The target is an enoyl-ACP reductase-like protein from Actinomycetes: MEYRLLDIDFKGVVFTVQKALPLLNDGGSIILNSSSTNAKASDGIGVYAAIKAALRSLARTWASELRDRRIRVNVVSPGVTATPGIDNLAQLLFPGPGSAAKFEEFQISAVPTGRYGTSEEVANAVLFLASDLSSFTTGADIPVDGGINQF

The starting binder is a 90-residue miniprotein: MSEEEVDLLIRKRGKDSFKGVNNILVAFEDDLDLIVATVKVLLENGYDVLVIFIPYEGIIEDPEENENIEYVKVKSKEDVEELVKKLKER

This is the structural model for those sequences.
């Protein structure tokens, strides 16, 4: 299971980016969605974390290899974000009344800013990496994690 | 990029369907909310994006024949809703 997941996700990224490169204009930007798990241990998600760490590594190598086309390659590394399906997991771990609130408190207890991030907060980091505001940023990892990996 | 140019890219698949893009976002099937939020934010700020959607399941041995890989650009709220429906069907 884990070994097969690694083959699918990693090969999929490499193949599809290589196929898309002729469609990308010189001076363009590639943004890979990594995770805060790329640099911090989390029990039970070892293969997921390894794949996300591999994306971090690819960003460095591809930034170097694509430099003559002036293509920048970066990752965003979201932390704990609010997602659909949270209620189901909350009921599994904290069954009964107040399940979502208990799960949220459990999840955010390690987050220095004390809350979930939003998809829009991550999207704003992608906007930065897509724009010329990041023209001197390549091979980088931009955390959007509320500080979870930073302390 | 104009709305017409964005719409043309969305209606095509494969590399021959595109005139060129300035941004590629690589995302996974559990990132649906991120994909939607990112597409909206980029479009509102005048940026194109080619989204490469990677499923966690399925075999990606020949990406030219793999129907689970999507190259998607979106111009409107209706297109976002259509994108969401497509991605949930994976």
């Amino acid at each position: 299971m884990e070994y097969r997941l690694l083959d699918i996700d990693f090969k999929g990224v490499v193949f599809t980016v290589q196929k898309a490169l002729p469609l990308l204009n010189d001076g363009g930007s590639i943004i890979l969605n990594s995770s805060s798990t790329n640099a911090k241990a989390s029990d039970g998600i070892g293969v997921y974390a390894a794949i996300k760490a591999a994306l971090r590594s690819l960003a460095r190598t591809w930034a170097s290899e694509l430099r003559d086309r002036r293509i920048r390659v970066n990752v965003v590394s979201p932390g704990v974000t609010a997602t659909p399906g949270i209620d189901n997991l909350a009921q599994l771990l904290f069954p009964g009344p107040g399940s979502a609130a208990k799960f949220e408190e459990f999840q955010i207890s390690a987050v220095p800013t004390g809350r979930y991030g939003t998809s829009e907060e991550v999207a704003n980091a992608v906007l930065f990496l897509a724009s010329d505001l990041s023209s001197f940023t390549t091979g980088a990892d931009i955390p959007v994690d509320g500080g979870i990996n930073q302390f | 990029m104009s709305e017409e140019e964005v719409d043309l890219l969305i209606r095509k698949r494969g590399k021959d369907s595109f005139k060129g893009v300035n941004n590629i976002l690589v995302a996974f099937e559990d990132d649906l909310d991120l994909i939607v939020a990112t597409v909206k934010v980029l479009l509102e700020n005048g940026y194109d994006v080619l989204v490469i959607f990677i499923p966690y399941e399925g075999i990606i041995e020949d990406p030219e024949e793999n129907e689970n890989i999507e190259y998607v650009k979106v111009k409107s709220k209706e297109d976002v809703e259509e994108l969401v429906k497509k991605l949930k069907e994976r």

The site centers on a target strand, Ser29 to Asn33, which pairs with the binder's second strand. Target helices flank it, with Val13, Thr16 and Ala20 on one side and Val122, Val126 and Leu127 on the other. All structures and binding effects here are computed, and none has been tested experimentally.

Each mutant is compared with the parent sequence, the best design so far. Changed residues belong to the binder, and the residues they touch belong to the target.

The first mutant changes isoleucine 24 to leucine, phenylalanine 28 to lysine, asparagine 45 to arginine and proline 63 to isoleucine. The originals touch Ala20 and Leu24, Leu55, Leu127, and Phe15, respectively. Introducing these changes sharply lowers predicted affinity. The binder shifts and Ile63 loses contact. Lys28 forms a salt bridge with Asp9 but sits near the target's Lys52, so repulsion may contribute.

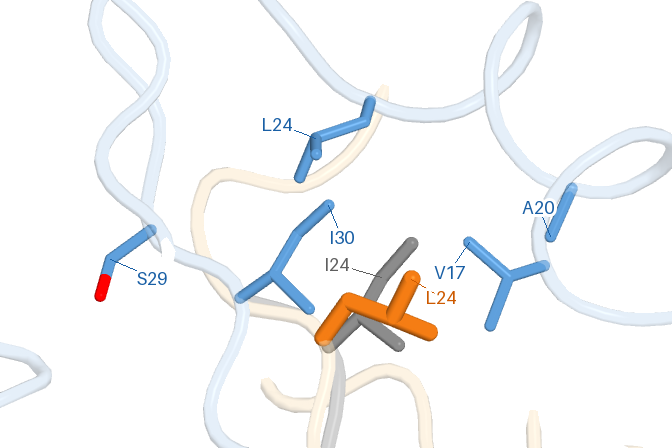
Isoleucine 24 to leucine near Val17, Ala20, Leu24 and Ile30, with the old side chain gray, the new one orange and the target blue. In every panel, a dashed line is a polar contact in that particular model; only those that persist from model to model count as bonds in the text.

Next comes valine 41 to leucine, at a helix position resting against Ala123 and Leu127. Applied to the parent sequence, it is predicted to be binding-neutral. Leucine keeps both contacts and reaches Asn124, suggesting room for extra bulk but little reward.

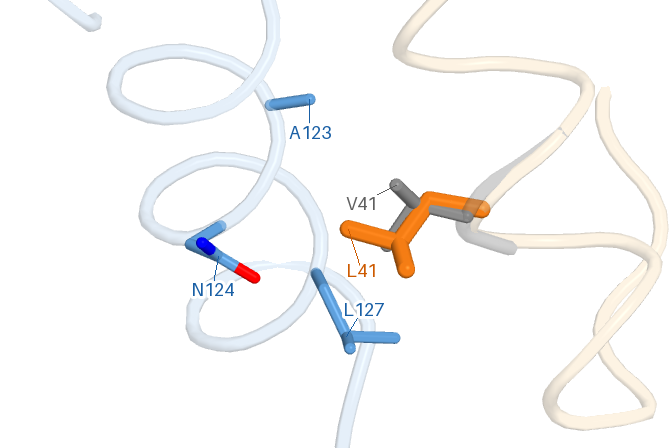
Valine 41 to leucine beside Ala123, Asn124 and Leu127.

Leucine 34 to alanine trims a side chain that meets Asn33 and Val122. For this mutant, modeled binding deteriorates. Ala34 gains a backbone hydrogen bond to Ser119 but loses both earlier contacts, probably because a methyl group cannot fill the space.

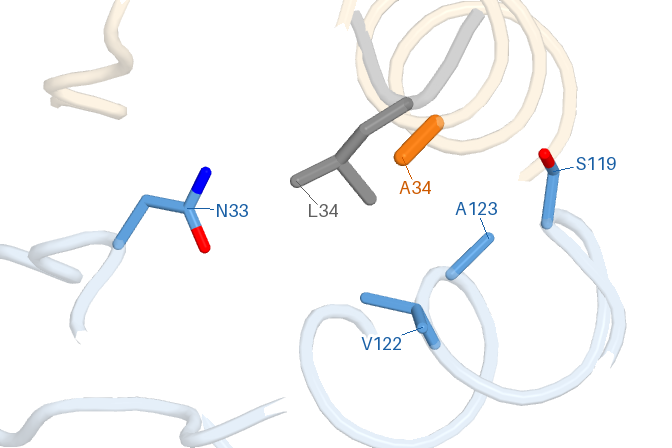
Leucine 34 to alanine near Asn33, Ser119 and Val122.

Leucine 34 to isoleucine follows, with threonine 38 to asparagine, asparagine 45 to glutamine and leucine 50 to phenylalanine. Thr38 and Asn45 touch Val126 and Leu127, while Leu50 grazes Ala20 and Leu23. Predicted affinity worsens. The binder moves, and Ile34 keeps Val122 but trades Asn33 for Thr81. Phe50 makes fuller contact, and no single cause stands out.

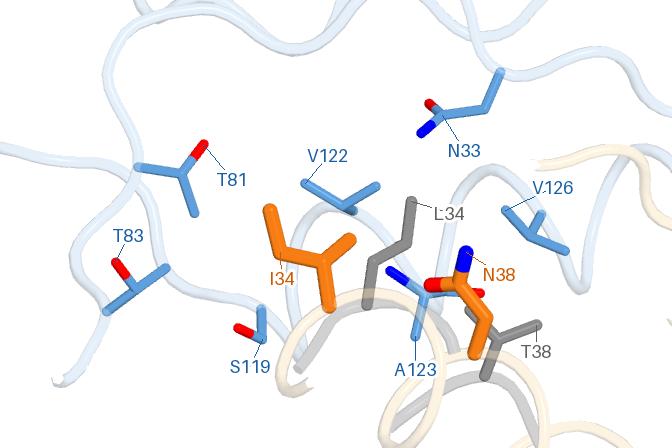
Leucine 34 to isoleucine and threonine 38 to asparagine near Asn33, Thr81, Val122 and Val126.

Another mutant combines valine 21 to arginine, asparagine 23 to valine, isoleucine 24 to leucine and proline 63 to phenylalanine. Val21's backbone bonds to Leu23 and Asn25, Asn23 touches Ala130, Ile24 pairs with the target strand, and Pro63 meets Phe15. The modeled hold stays about as it was. As the binder shifts, Arg21 swaps its backbone bonds for a salt bridge with Asp132, position 24 stays paired, and Phe63 loses contact. Gains and losses may cancel.

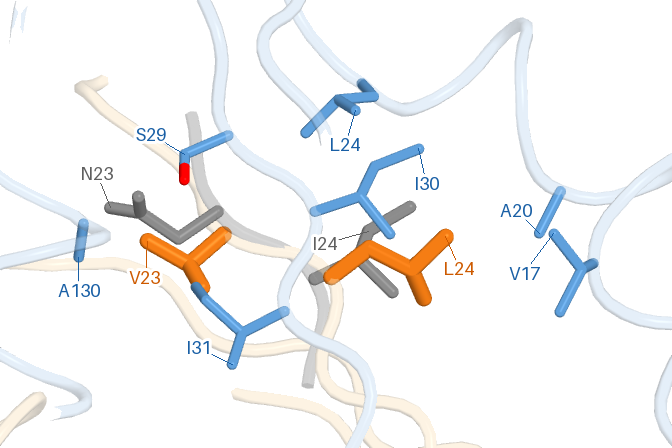
Isoleucine 24 to leucine and asparagine 23 to valine near Leu24, Ile30 and Ala130.

Isoleucine 54 to leucine alters a strand residue lying against Val13. Introducing it keeps predicted affinity about level. Leucine also touches Val13, so either hydrophobic shape seems to serve.

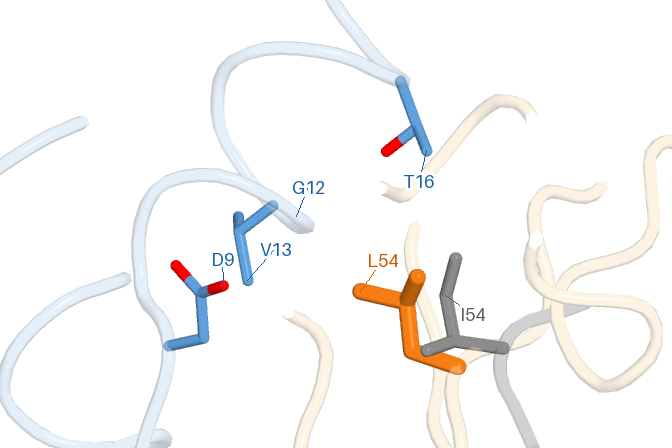
Isoleucine 54 to leucine beside Gly12, Val13 and Thr16.

Now aspartate 33 to isoleucine joins tyrosine 47 to phenylalanine, isoleucine 52 to phenylalanine and tyrosine 71 to leucine. Asp33 touches Pro84, Tyr47 meets Leu127 and Ser131, Ile52 covers Thr16 and Val17, and Tyr71 brushes that same helix. Together, the changes strongly disfavor modeled binding. Phe47 adds Ala130, but Phe52 gives up Val17 and Leu71 loses touch. Poorer packing along the helix may contribute.

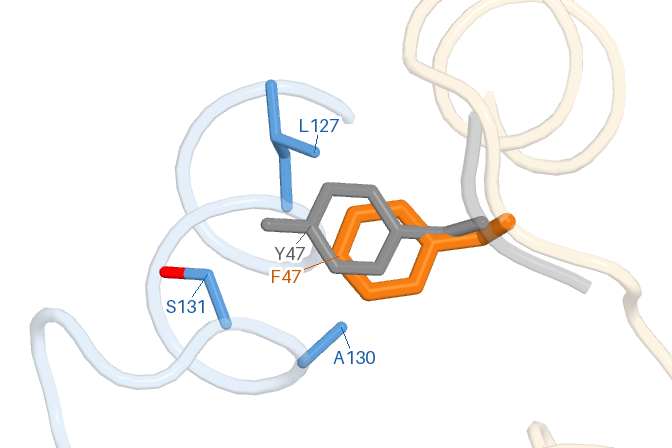
Tyrosine 47 to phenylalanine beside Leu127, Ala130 and Ser131.

Valine 41 to proline returns to the contact with Ala123 and Leu127. Predicted binding deteriorates severely. Pro41 only skims Leu127. Unlike valine or leucine, proline cannot donate a backbone hydrogen bond, so it probably distorts the binder's helix too.

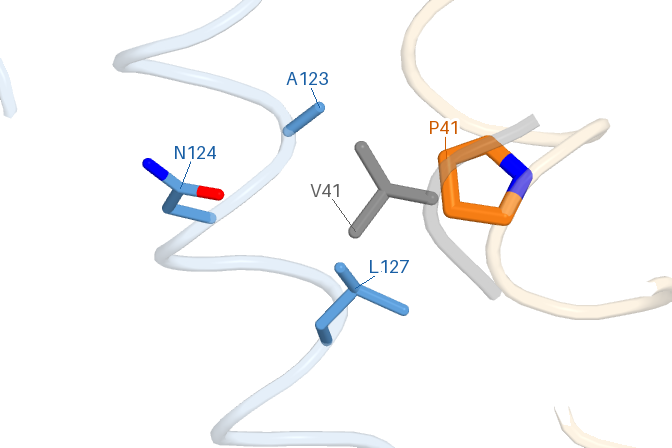
Valine 41 to proline near Ala123, Asn124 and Leu127.

Aspartate 7 to alanine changes a first-strand residue with no lasting target contact. Predicted affinity improves, and this becomes the parent sequence. Ala7 only grazes Thr16, but the binder repositions: Met1 reaches Leu5 and Gly20 bonds to Leu23's backbone, while Ile52 leaves Thr16. Removing a charge that is costly to bury may let this strand approach the target.

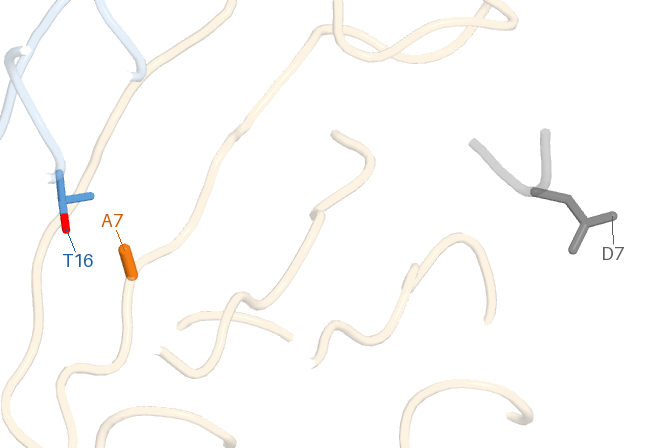
Aspartate 7 to alanine near Thr16, with the old binder overlaid on the new pose.

The next changes are serine 2 to isoleucine, asparagine 23 to methionine, valine 26 to leucine and asparagine 45 to leucine. Asn45 touches Leu127, while the others lightly brush Ile8, Leu24 and Ser29, and Ile31, respectively. The modeled hold becomes much looser. Met23 nestles against Val17, Ala20 and Ile30 and pairs with the target strand, while binder Thr38 loses Val126. These contacts do not explain so large a drop.

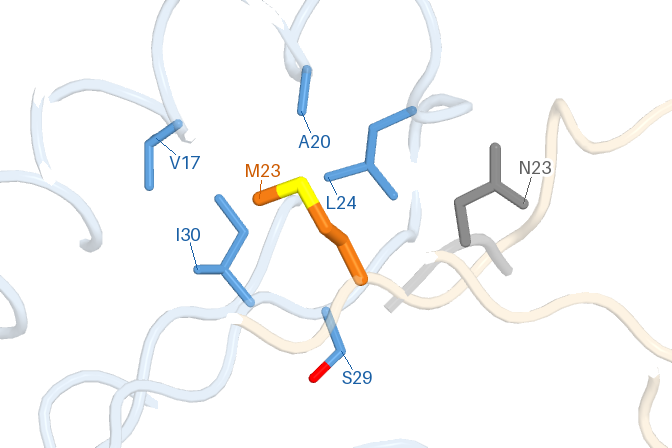
Asparagine 23 to methionine near Val17, Ala20 and Ile30, with the old binder overlaid on the new pose.

Glutamate 5 to arginine arrives with arginine 11 to lysine, asparagine 22 to alanine and alanine 27 to isoleucine. Glu5 sits near the like-charged Asp9, Arg11 has no stable partner, and Asn22 and Ala27 graze Asn25 and Asn33. Introducing the set raises predicted affinity, and it is carried forward. Arg5 forms a salt bridge with Asp9 and lies against Ile8 and Val13. Ile27 covers Val13 and Thr16 and bonds to Ile31's backbone, Ala22 bonds to Asn25's, and Lys11 stays unengaged. Charge matching and better strand pairing plausibly help, though no change is tested alone.

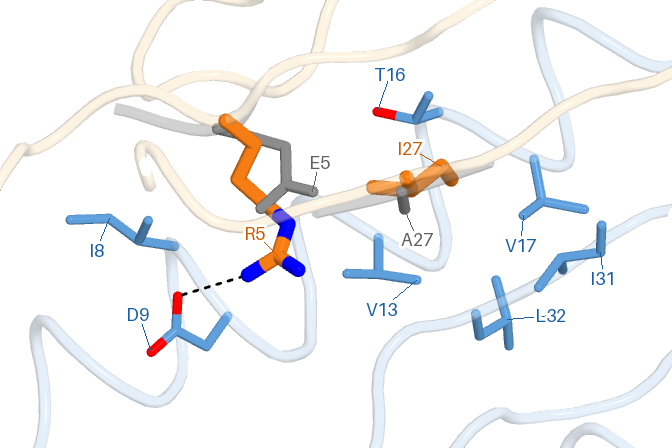
Glutamate 5 to arginine and alanine 27 to isoleucine near Ile8, Asp9, Val13, Thr16 and Ile31.

Then come glutamate 3 to isoleucine, glutamate 29 to lysine, threonine 38 to serine and tyrosine 47 to leucine. The glutamates form salt bridges with Arg4 and Lys52, and the other two touch Val126 and Leu127. Applied to the new parent sequence, they strongly disfavor predicted binding. Both bridges vanish, along with Glu29's hydrogen bond to Asn33. Ser38 makes only faint contact and Leu47 none, so polar and packing losses probably add up.

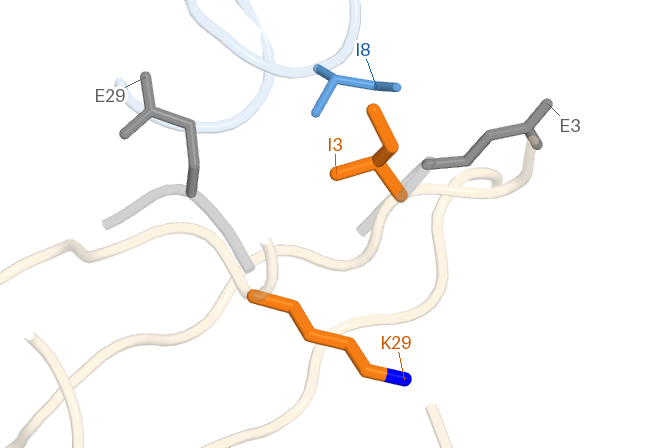
Glutamate 29 to lysine and glutamate 3 to isoleucine, with target Ile8 and the old binder overlaid on the new pose.

Glutamate 3 to alanine is combined with alanine 7 to arginine, isoleucine 27 to asparagine and aspartate 33 to glycine. Glu3 engages Arg4 and Ile8, Ile27 covers Val13 and Thr16, Ala7 grazes Thr16, and Asp33 skims Pro84 and Ser119. Modeled binding deteriorates. Arg7 hydrogen-bonds to Thr16, but the Arg4 bridge goes, Asn27 disengages and backbone pairing rearranges as the binder moves. Polar asparagine likely suits Ile27's largely hydrophobic spot poorly.

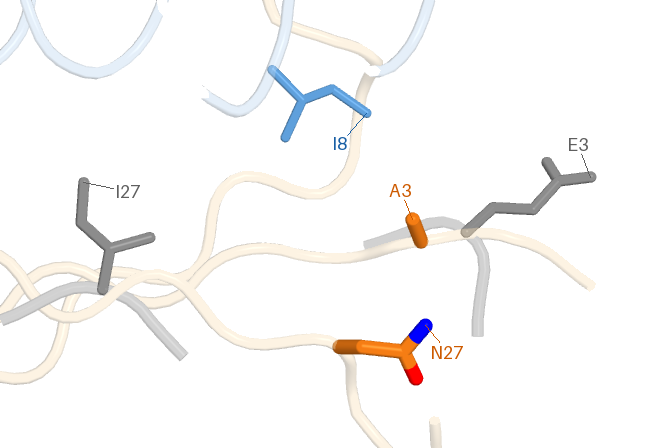
Isoleucine 27 to asparagine and glutamate 3 to alanine, with target Ile8 and the old binder overlaid on the new pose.

Alanine 37 to histidine comes with tyrosine 56 to lysine, glycine 58 to aspartate and isoleucine 60 to tryptophan. Ala37 touches Ser119, Tyr56 meets Arg4, Asp7 and Ile8, Gly58 skims Phe15, and Ile60 covers Thr16 and Lys19. Predicted affinity is maintained. Lys56 loses contact, but His37 adds Glu120, Asp58 settles against Phe15 and Trp60 spans Lys19, Ala20 and Leu23, perhaps compensating.

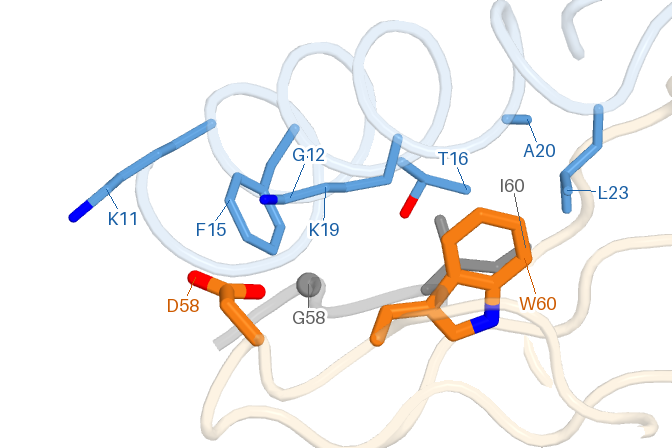
Isoleucine 60 to tryptophan and glycine 58 to aspartate near Phe15, Lys19, Ala20 and Leu23.

Another set is arginine 5 to asparagine, leucine 25 to valine, aspartate 33 to glutamine and aspartate 62 to leucine. Arg5 bridges to Asp9, and Leu25 sits among Val17, Ala20, Leu24 and Ile30 while pairing with the target strand. The aspartates brush Pro84 and Leu23. The modeled hold loosens. Asn5 touches only Gly12, and the shorter Val25 merely grazes Ile31. Losing the salt bridge and that hydrophobic anchor is the likely cause.

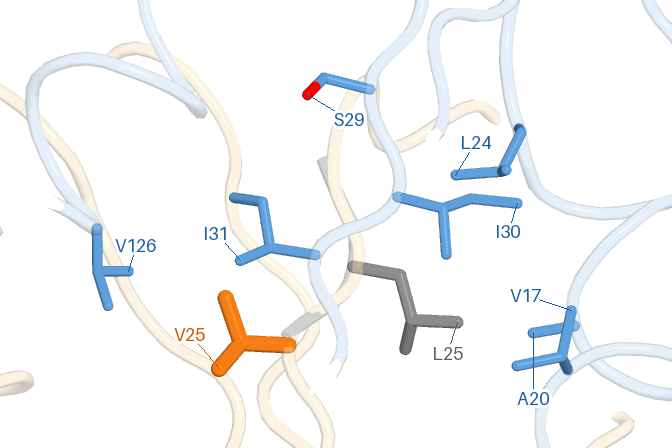
Leucine 25 to valine near Val17, Ala20, Leu24, Ile30 and Ile31.

Glutamate 3 to glutamine is tried with asparagine 45 to aspartate, tyrosine 47 to leucine and isoleucine 54 to leucine. Glu3 bridges to Arg4, Asn45 and Tyr47 touch Leu127, and Ile54 meets Thr16. Introducing these keeps predicted affinity about the same. Asp45 and Leu54 retain their partners, while the bridge disappears and Leu47 makes only light contact. Both features seem dispensable, which points toward positions 29 and 38 in the earlier mutant that also lost them.

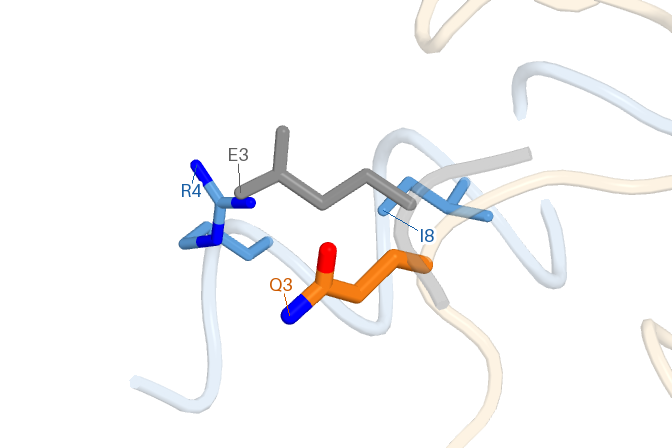
Glutamate 3 to glutamine beside Arg4 and Ile8.

The best design carries aspartate 7 to alanine, glutamate 5 to arginine, arginine 11 to lysine, asparagine 22 to alanine and alanine 27 to isoleucine. It is predicted to bind far better than the start, with a confidently modeled interface: MSEERVALLIKKRGKDSFKGVANILVIFEDDLDLIVATVKVLLENGYDVLVIFIPYEGIIEDPEENENIEYVKVKSKEDVEELVKKLKER

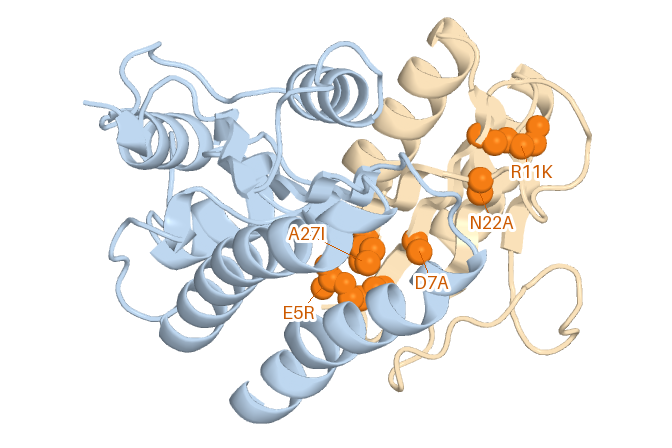
The final complex, with the target pale blue, the binder pale orange and the changed side chains as orange spheres.

For this target, the predictions favor a binder strand paired with Ser29 and Ile31, carrying sizable hydrophobic side chains: Leu25 toward Val17, Ala20, Leu24 and Ile30, and Ile27 toward Val13 and Thr16. They favor Arg5 opposite Asp9, Glu29 near Lys52, and a small, uncharged residue at binder position 7, though only the last was tested alone. On the binder's helix, they favor Leu34 against Val122, Thr38 against Val126, and valine or leucine at 41 against Ala123 and Leu127. Positions 3, 47 and 54 appear more forgiving. The models argue against proline at 41 and alanine at 34 and, more tentatively, against shortening Leu25, making position 27 polar or placing positive charge near the target's Lys52.